# Mutating an antibody Fv against a molybdopterin synthase subunit

The target is a bacterial molybdopterin synthase sulfur carrier subunit: MADIEVRTYATLLKYLPGLDLKEGKKISAKEGLTIQGLLHQLGIPEKETKIIIVNGVHAELSCLLKDGDRVAIFPPVAGGAS

The starting Fv, with each chain numbered sequentially, is: VH: EVKLVESGGGLVQPGGSLKLSCAASGITLSDYNMSWVRQTPEKRLEWVAYISDDGSKKYYPDTVKGRFTISRDNAKNSLYLQMSSLRSEDTAMYYCARPADPWNPLRAFDVWGAGTTVTVSS VL: DIQMTQSPSSLSASLGGKVTITCKASQDIRIVLAWYQHKPGKGPRLLIQYALILQPDIPSRFTGSGSGRDYSFSISNLEPEDIAIYYCLQGRNGATFGGGTQLEIK

In silico complex, binder last:
């Protein structure tokens, strides 16, 4: 089992209700879980995501999660037209 | 509305000192890491100092290391930059800035003040 | 340290037109790149972070793209309020701004 932290942003906040200002939501993940698997476990539709950041850098959906990873999940567009 | 207001700029001789202040309103500053960024007369932007939310970590680029000290007073909701041994190349507009992401504090700055001008001249 | 080469240093374009500004990093920055607009008398305004993510209340005519070392920023349907200096910022290792691009509209 690996313990990871997850944050979502903008329109994805609804998938992690009550997310703290500074802390991520702590998630227990089995060995070998990918980012794609994490999205499925959290009920986040893959098509609603644009960029996944693991430990401060861009990561692909096939990236394996490790104990202590910090995962930030961003939607396609954070803002609207003026 | 979140607002950052810098003050303390002015005209200083080479080798002199100044202390800049940044007063925050609309946010609780102790929730955020903070930075100072400057714009030179040539219109270049340069990050010059970082401080963590509790003040325990401070970072500087080599250009100012040993001469500038960032500090904060969370009770006064304020950020400071103590500048010493000032040089002509330190002439700039100085901004305080809030990191956009609590996990990645140097990736982007989403709130900036209007700046305070420091001129280092004989 | 990561160096950022921004080009062009200045450009002039017509209202309603489109412009593109580029930034090249000295090493792979894994899309950890932001774009700013800076007007006199104001602090810089964050437009885009992580190369692609438009900030709230920024019009969709502002766009970003790129990966690795090579990044682009475009403004379409240019308006008079777009007159400004534009900067990229890498944040993968420290914080390094590009040299800036002055946009004029004729």
């Amino acid at each position: 089992m690996a313990d990871i932290e997850v944050r979502t942003y903008a329109t994805l906040l609804k998938y992690l209700p009550g997310l703290d200002l500074k802390e991520g939501k702590k998630i227990s993940a089995k060995e070998g879980l990918t980012i794609q698997g994490l999205l499925h476990q959290l009920g986040i539709p893959e098509k609603e995501t644009k960029i996944i950041i693991v430990n401060g850098v861009h990561a692909e959906l096939s990236c394996l999660l490790k104990d202590g990873d910090r995962v930030a999940i961003f939607p396609p567009v954070a803002g609207g037209a003026s | 509305e979140v607002k950052l207001v810098e003050s303390g700029g002015g005209l200083v001789q080479p080798g002199g000192s100044l202390k800049l202040s940044c007063a925050a309103s609309g946010i609780t500053l102790s929730d955020y890491n903070m930075s100072w960024v400057r714009q030179t007369p040539e219109k270049r932007l340069e990050w010059v100092a970082y401080i963590s939310d509790d003040g325990s970590k401070k970072y500087y680029p080599d250009t100012v290391k040993g001469r500038f000290t960032i500090s904060r007073d969370n009770a006064k909701n304020s950020l400071y930059l103590q500048m010493s041994s000032l040089r002509s190349e330190d002439t700039a507009m100085y901004y305080c800035a809030r990191p956009a992401d609590p996990w990645n504090p140097l990736r982007a700055f989403d709130v900036w003040g209007a700046g305070t001008t420091v001129t280092v001249s004989s | 340290d990561i160096q950022m080469t921004q080009s062009p240093s200045s450009l002039s374009a017509s209202l309603g037109g489109k412009v593109t500004i580029t930034c090249k990093a000295s090493q792979d920055i894994r899309i950890v790149l932001a774009w700013y607009q800076h007007k006199p008398g104001k602090g810089p305004r964050l437009l885009i972070q992580y190369a692609l993510i438009l900030q709230p209340d920024i019009p969709s005519r502002f766009t970003g793209s790129g990966s690795g070392r090579d990044y682009s920023f475009s403004i379409s349907n240019l308006e008079p309020e777009d007159i400004a200096i534009y900067y990229c910022l890498q944040g993968r290792n420290g914080a390094t701004f590009g040299g800036g691009t002055q946009l004029e509209i004729k």

Nothing here is measured in a lab: every structure and every effect comes from a computer prediction.

## 1. Light I53V

The light I53V mutant is predicted to bind the target about as well as the starting design, our reference. In CDR-L2, I53 packs against target K50, I51 and F74. Valine, one carbon shorter, keeps I51 and F74 but loses K50, while heavy R107 settles against target G56. The two hydrophobic contacts may be enough here, and the reference is unchanged.

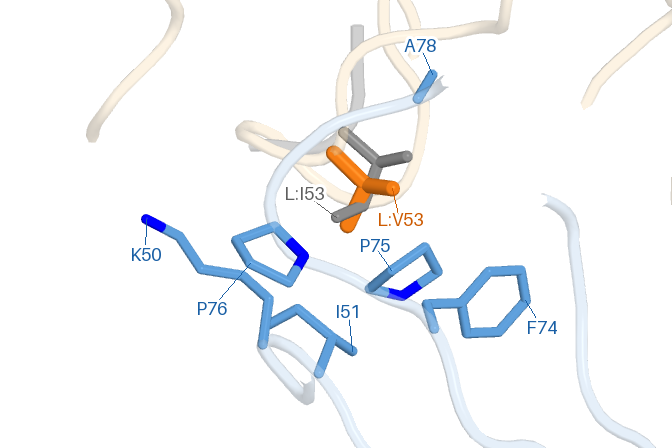
Light I53V near target K50, I51 and F74, with the old side chain in gray, the new one in orange and target residues in blue. In every panel, a dashed line is a polar contact in that particular model; a bond that most other predictions lack is treated as absent in the text.

## 2. Heavy S30G and D101G

In silico, heavy S30G with D101G should sharply lower affinity. In the reference, the backbone of S30 in CDR-H1 hydrogen-bonds to target K22, and D101 in CDR-H3 hydrogen-bonds to target Y9. The mutant has no reliable pose to inspect. Glycine removes side chains and adds flexibility, so either loop may have loosened, but we cannot tell which.

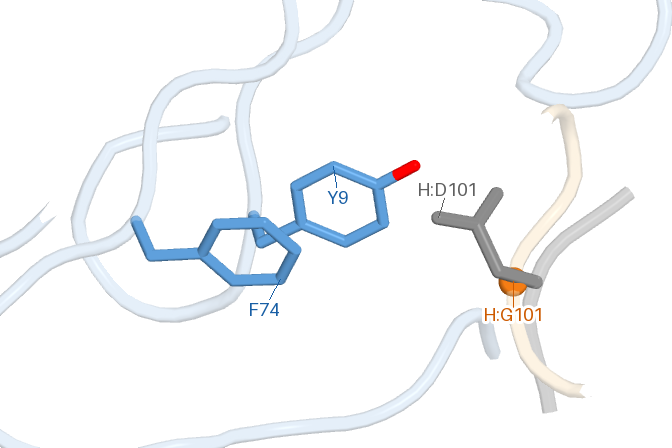
Heavy D101G with target Y9 and F74.

## 3. Heavy Y32R and light Y50D

Following heavy Y32R and light Y50D, the modelled complex is far less stable. Heavy Y32 in CDR-H1 only grazes target L21, whereas light Y50 in CDR-L2 lies against target I53 and F74. The mutant cannot be placed with confidence. A short, charged aspartate is a poor substitute for a ring on a hydrophobic patch, which makes Y50D a suspect, though the arginine could also contribute.

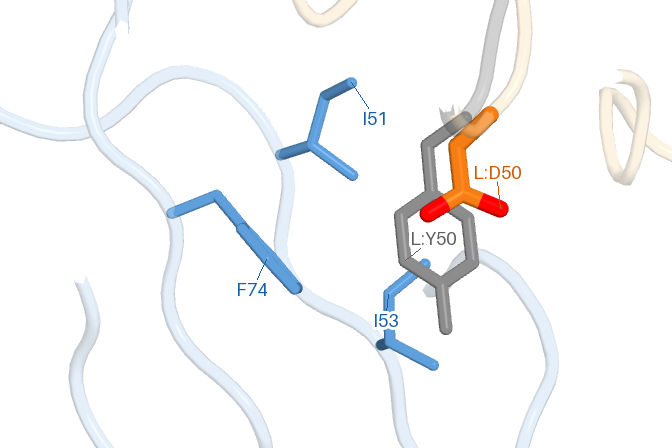
Light Y50D, laid onto the reference pose, with target I51, I53 and F74.

## 4. Heavy R107I and light Y50D

The mutant combining heavy R107I and light Y50D is predicted to be a much worse binder than the reference. R107 in CDR-H3 just brushes target G56, and Y50 again gives up the ring that covers target I53 and F74. No dependable pose emerges. Two large losses sharing Y50D strengthen the suspicion, although neither isolates it.

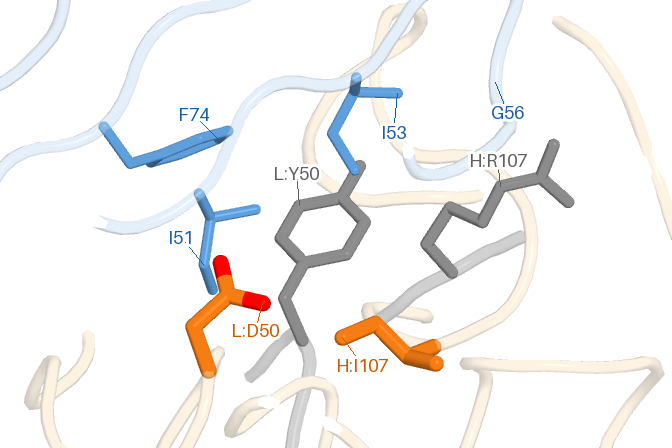
Light Y50D and heavy R107I with target I51, I53, G56 and F74.

## 5. Heavy W103A and light P56S

Heavy W103A with light P56S should, by computation, greatly reduce affinity. W103 in CDR-H3 spreads across target E5, V6, R7, G24, R70 and V71 and hydrogen-bonds to the backbone of target K22. Light P56 in CDR-L2 merely skims target A78 and G79. The mutant's pose is uncertain, but alanine offers neither the indole's broad face nor its hydrogen-bond donor, so W103A is the likelier cause.

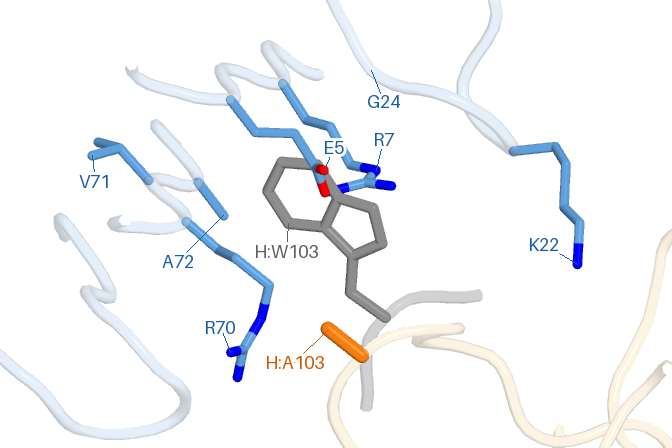
Heavy W103A with target E5, R7, K22, G24, R70, V71 and A72.

## 6. Heavy D101F

After heavy D101F, the complex is predicted to be less stable. Phenylalanine cannot make the aspartate's hydrogen bond to target Y9, and it brings a bulky ring into CDR-H3. With no trustworthy pose, the contacts cannot say whether polarity, size or loop shape is responsible.

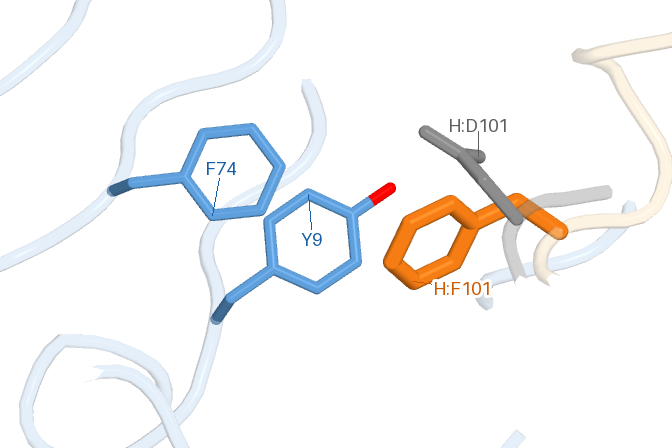
Heavy D101F with target Y9 and F74.

## 7. Heavy P102L

The heavy P102L mutant is expected to be about as good a binder as the reference. P102 in CDR-H3 rests on target K22, and leucine reaches both K22 and L21. Meanwhile, heavy D101 loses its hydrogen bond to target Y9. The changes may cancel, or that bond may matter little, in which case D101F probably suffers for another reason. We keep the proline.

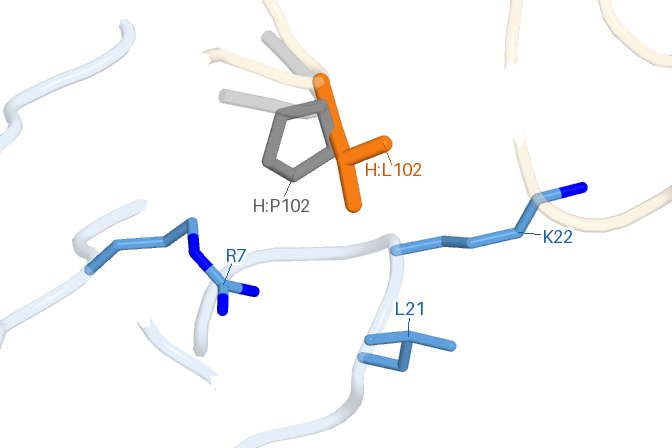
Heavy P102L with target R7, L21 and K22.

## 8. Light I31K

In silico, light I31K should raise affinity substantially. Both isoleucine and lysine at this CDR-L1 position pack against target I51 and H58, the lysine presumably using its long aliphatic stem. No salt bridge appears, so these contacts alone do not explain the gain.

The neighbors do shift. Light R30 gains a backbone-to-backbone hydrogen bond with target H58, and light V32 closes on target V57. Heavy W103 loses its bond to target K22, and light L52 leaves target I51. A better-seated CDR-L1 may outweigh those losses. This mutant becomes the reference.

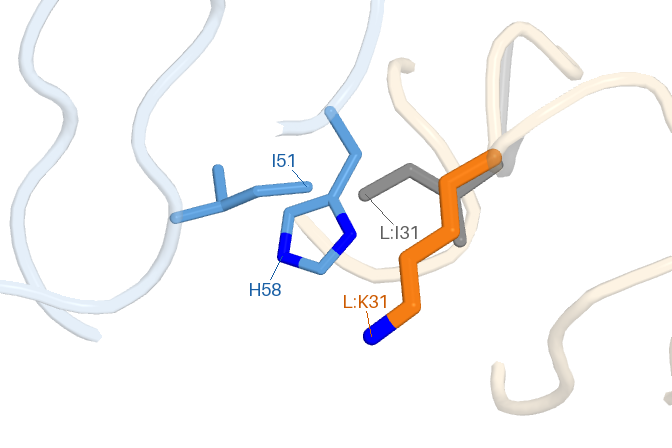
Light I31K with target I51 and H58.

## 9. Heavy Y32D and light Y50W

Following heavy Y32D and light Y50W, the computed complex is less stable. Tryptophan stays on the tyrosine's hydrophobic patch, contacting target I51, I53 and F74. On the heavy chain, D32 makes no steady contact where Y32 grazed target L21, and neighboring D31 slips off L21 too. The cost could come from that retreat, from an awkward fit of the larger ring, or both.

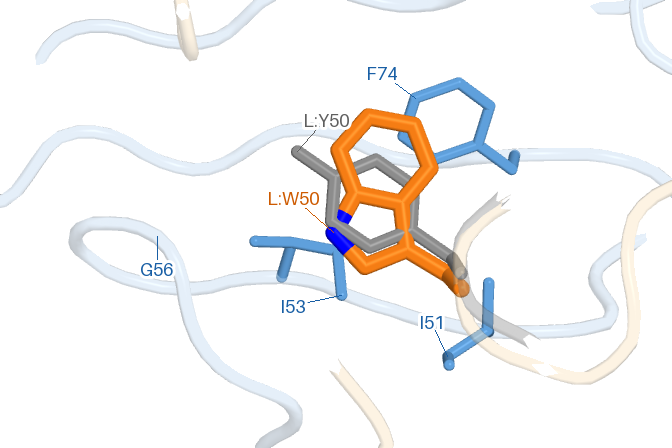
Light Y50W with target I51, I53, G56 and F74.

## 10. Heavy A100S and N104F

The mutant with heavy A100S and N104F is predicted to be a better binder than the reference. Both sit in CDR-H3. Position 100 has no steady target contact before or after. N104 only brushes target I53, N55 and G56, while F104 packs against N55, G56 and R70. A flat ring suits the exposed backbone of a glycine and the long side chain of an arginine.

Heavy W103 also regains its bond to target K22 but loses contact with target A72, and heavy D101 lets go of target Y9. The phenylalanine is the more obvious source of the gain, though serine could help shape the loop. Both mutations enter the reference.

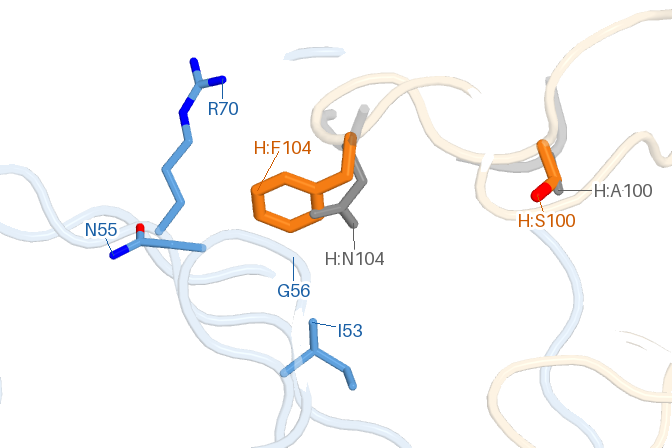
Heavy N104F and A100S with target I53, N55, G56 and R70.

## 11. Light L54F

Light L54F should increase affinity, according to the prediction. In the reference, L54 in CDR-L2 has only glancing contact with target A78 and G79. F54 makes backbone-to-backbone hydrogen bonds with target P76 and A78, and light I53 now packs against P76. Since the ring does not make these bonds, it may act by positioning the loop along the target's C-terminal tail. F54 is carried forward.

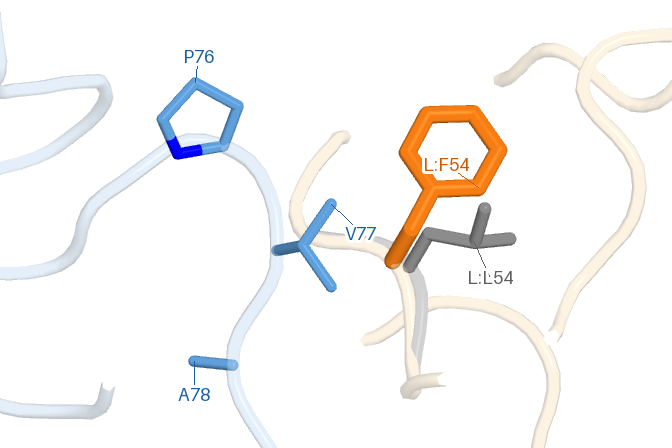
Light L54F with target P76, V77 and A78.

## 12. Light Y50W and F54L

With light Y50W and F54L, the modelled complex is less stable. W50 keeps the tyrosine's contacts with target I51, I53 and F74 and adds G56. L54 retains both backbone bonds and packs against target V77. Elsewhere, heavy D101 recovers its bond to target Y9, and heavy S30 loses its bond to target K22.

The contacts do not readily explain the drop, and they show that the backbone bonds at position 54 do not require phenylalanine. Undoing the helpful L54F may be enough to account for the result, so tryptophan's own effect stays unresolved.

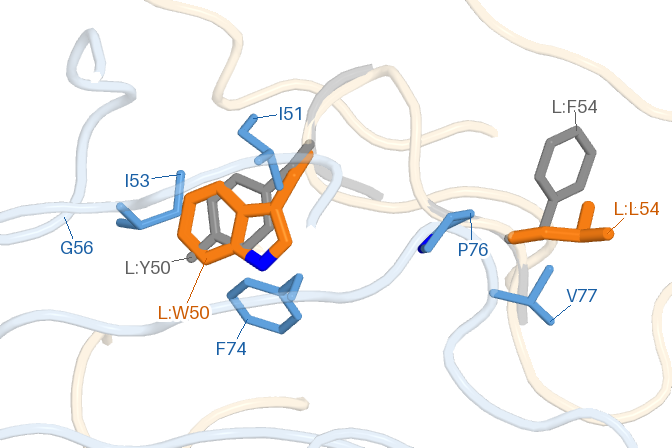
Light Y50W and F54L with target I51, I53, G56, F74, P76 and V77.

## 13. Heavy D53P and P99K

The heavy D53P and P99K mutant is predicted to bind far worse than the reference. D53 in CDR-H2 forms a salt bridge with target K22, which proline cannot replace. Position 99 in CDR-H3 has no steady target contact as either proline or lysine.

Heavy D31 takes over the salt bridge, heavy D101 bonds to target Y9, and heavy W103 picks up target E23. However, heavy S30 and W103 both lose their hydrogen bonds to K22, and heavy R107 loses its bond to the backbone of target G56. The network around K22 seems to need more than a nearby negative charge, though adding one proline and removing another could also distort the loops.

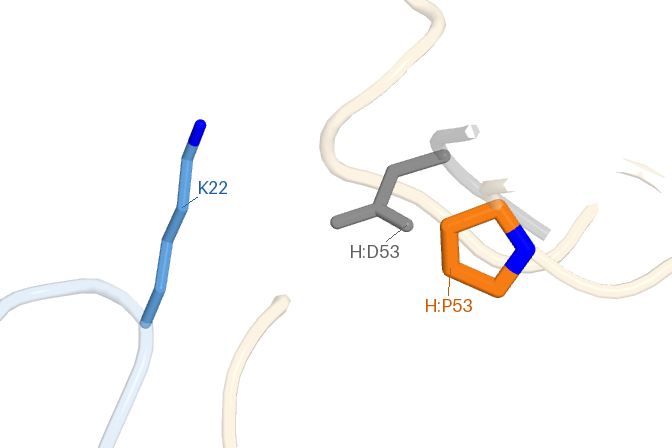
Heavy D53P with target K22.

## 14. Light V32E

In silico, light V32E should weaken binding severely. V32 in CDR-L1 packs against target V57, a snug pairing of two small hydrophobic side chains. The mutant yields no convincing pose. Glutamate is longer and charged, and burying it against a valine is probably costly.

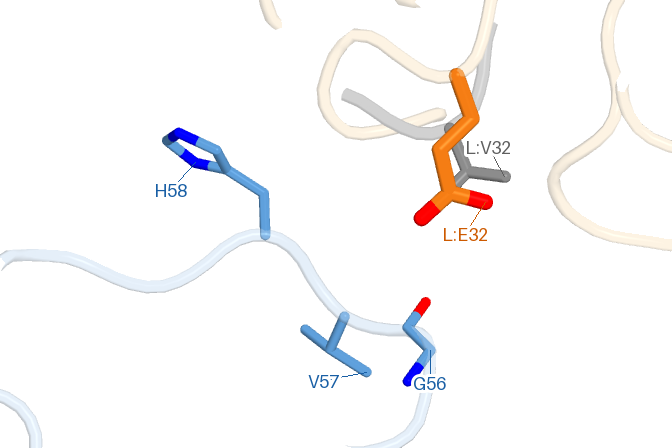
Light V32E with target G56, V57 and H58.

## 15. Light Y50S and F54I

Following light Y50S and F54I, the complex is predicted to be much less stable. Serine hardly reaches target I51 and I53 and loses F74 altogether. I54 only grazes target A78, without the backbone bonds to P76 and A78, and light I53 comes off target K50.

On the heavy chain, D101 engages target Y9 and P102 reaches target L21, but S30 and W103 lose their bonds to target K22. Removing both rings appears to loosen the grip of CDR-L2, though their shares cannot be separated.

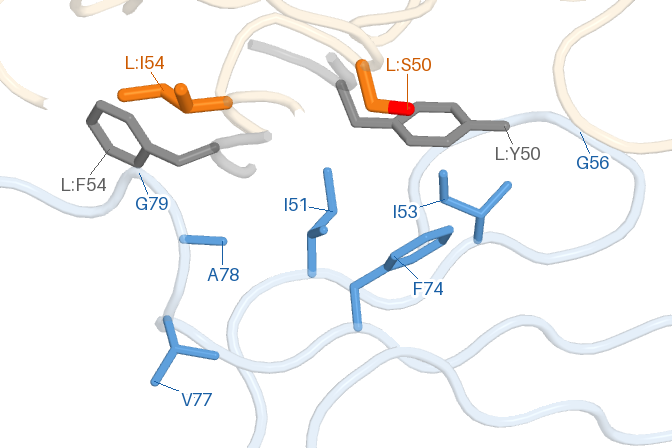
Light Y50S and F54I with target I51, I53, G56, F74, V77, A78 and G79.

## What this target wants

The best design is mutant 11, carrying light I31K and L54F with heavy A100S and N104F. Its interface is confidently modelled, and it is predicted to bind far better than the starting design.

Its sequence is: VH: EVKLVESGGGLVQPGGSLKLSCAASGITLSDYNMSWVRQTPEKRLEWVAYISDDGSKKYYPDTVKGRFTISRDNAKNSLYLQMSSLRSEDTAMYYCARPSDPWFPLRAFDVWGAGTTVTVSS VL: DIQMTQSPSSLSASLGGKVTITCKASQDIRKVLAWYQHKPGKGPRLLIQYALIFQPDIPSRFTGSGSGRDYSFSISNLEPEDIAIYYCLQGRNGATFGGGTQLEIK

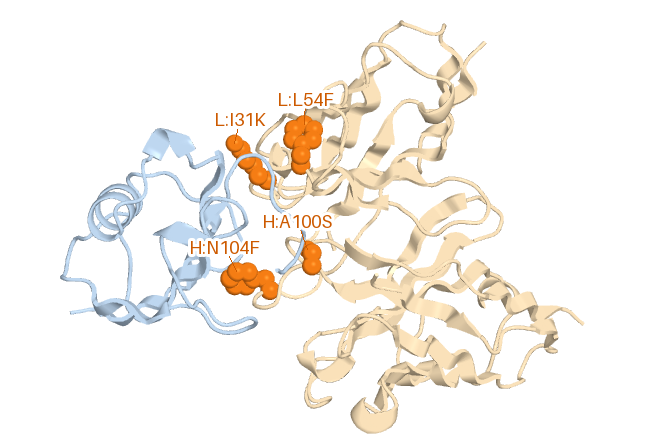
The final complex, with the target in pale blue, the binder in pale orange and the side chains that differ from the start as orange spheres.

On the heavy chain, the predictions favor a broad aromatic at 103, where tryptophan covers the target strands around R7 and R70, and phenylalanine at 104 over target N55 and G56, tested only together with S100. They also favor keeping the arrangement around target K22: a salt bridge from heavy D53 and hydrogen bonds from heavy S30 and W103.

On the light chain, they favor lysine at 31 against target I51 and H58, a small hydrophobic residue at 32 against target V57, and tyrosine at 50 over target I51, I53 and F74. Light 53 takes isoleucine or valine, and phenylalanine is preferred at light 54, beside the target's tail.

The predictions argue against glutamate at light 32 and phenylalanine at heavy 101. Shrinking light Y50 or heavy W103 and removing heavy D53 also look risky, although each was tried only alongside another mutation. Extra contacts are no guarantee either: the hydrogen bond to target Y9 returns in several mutants predicted to bind worse, and the best design does without it.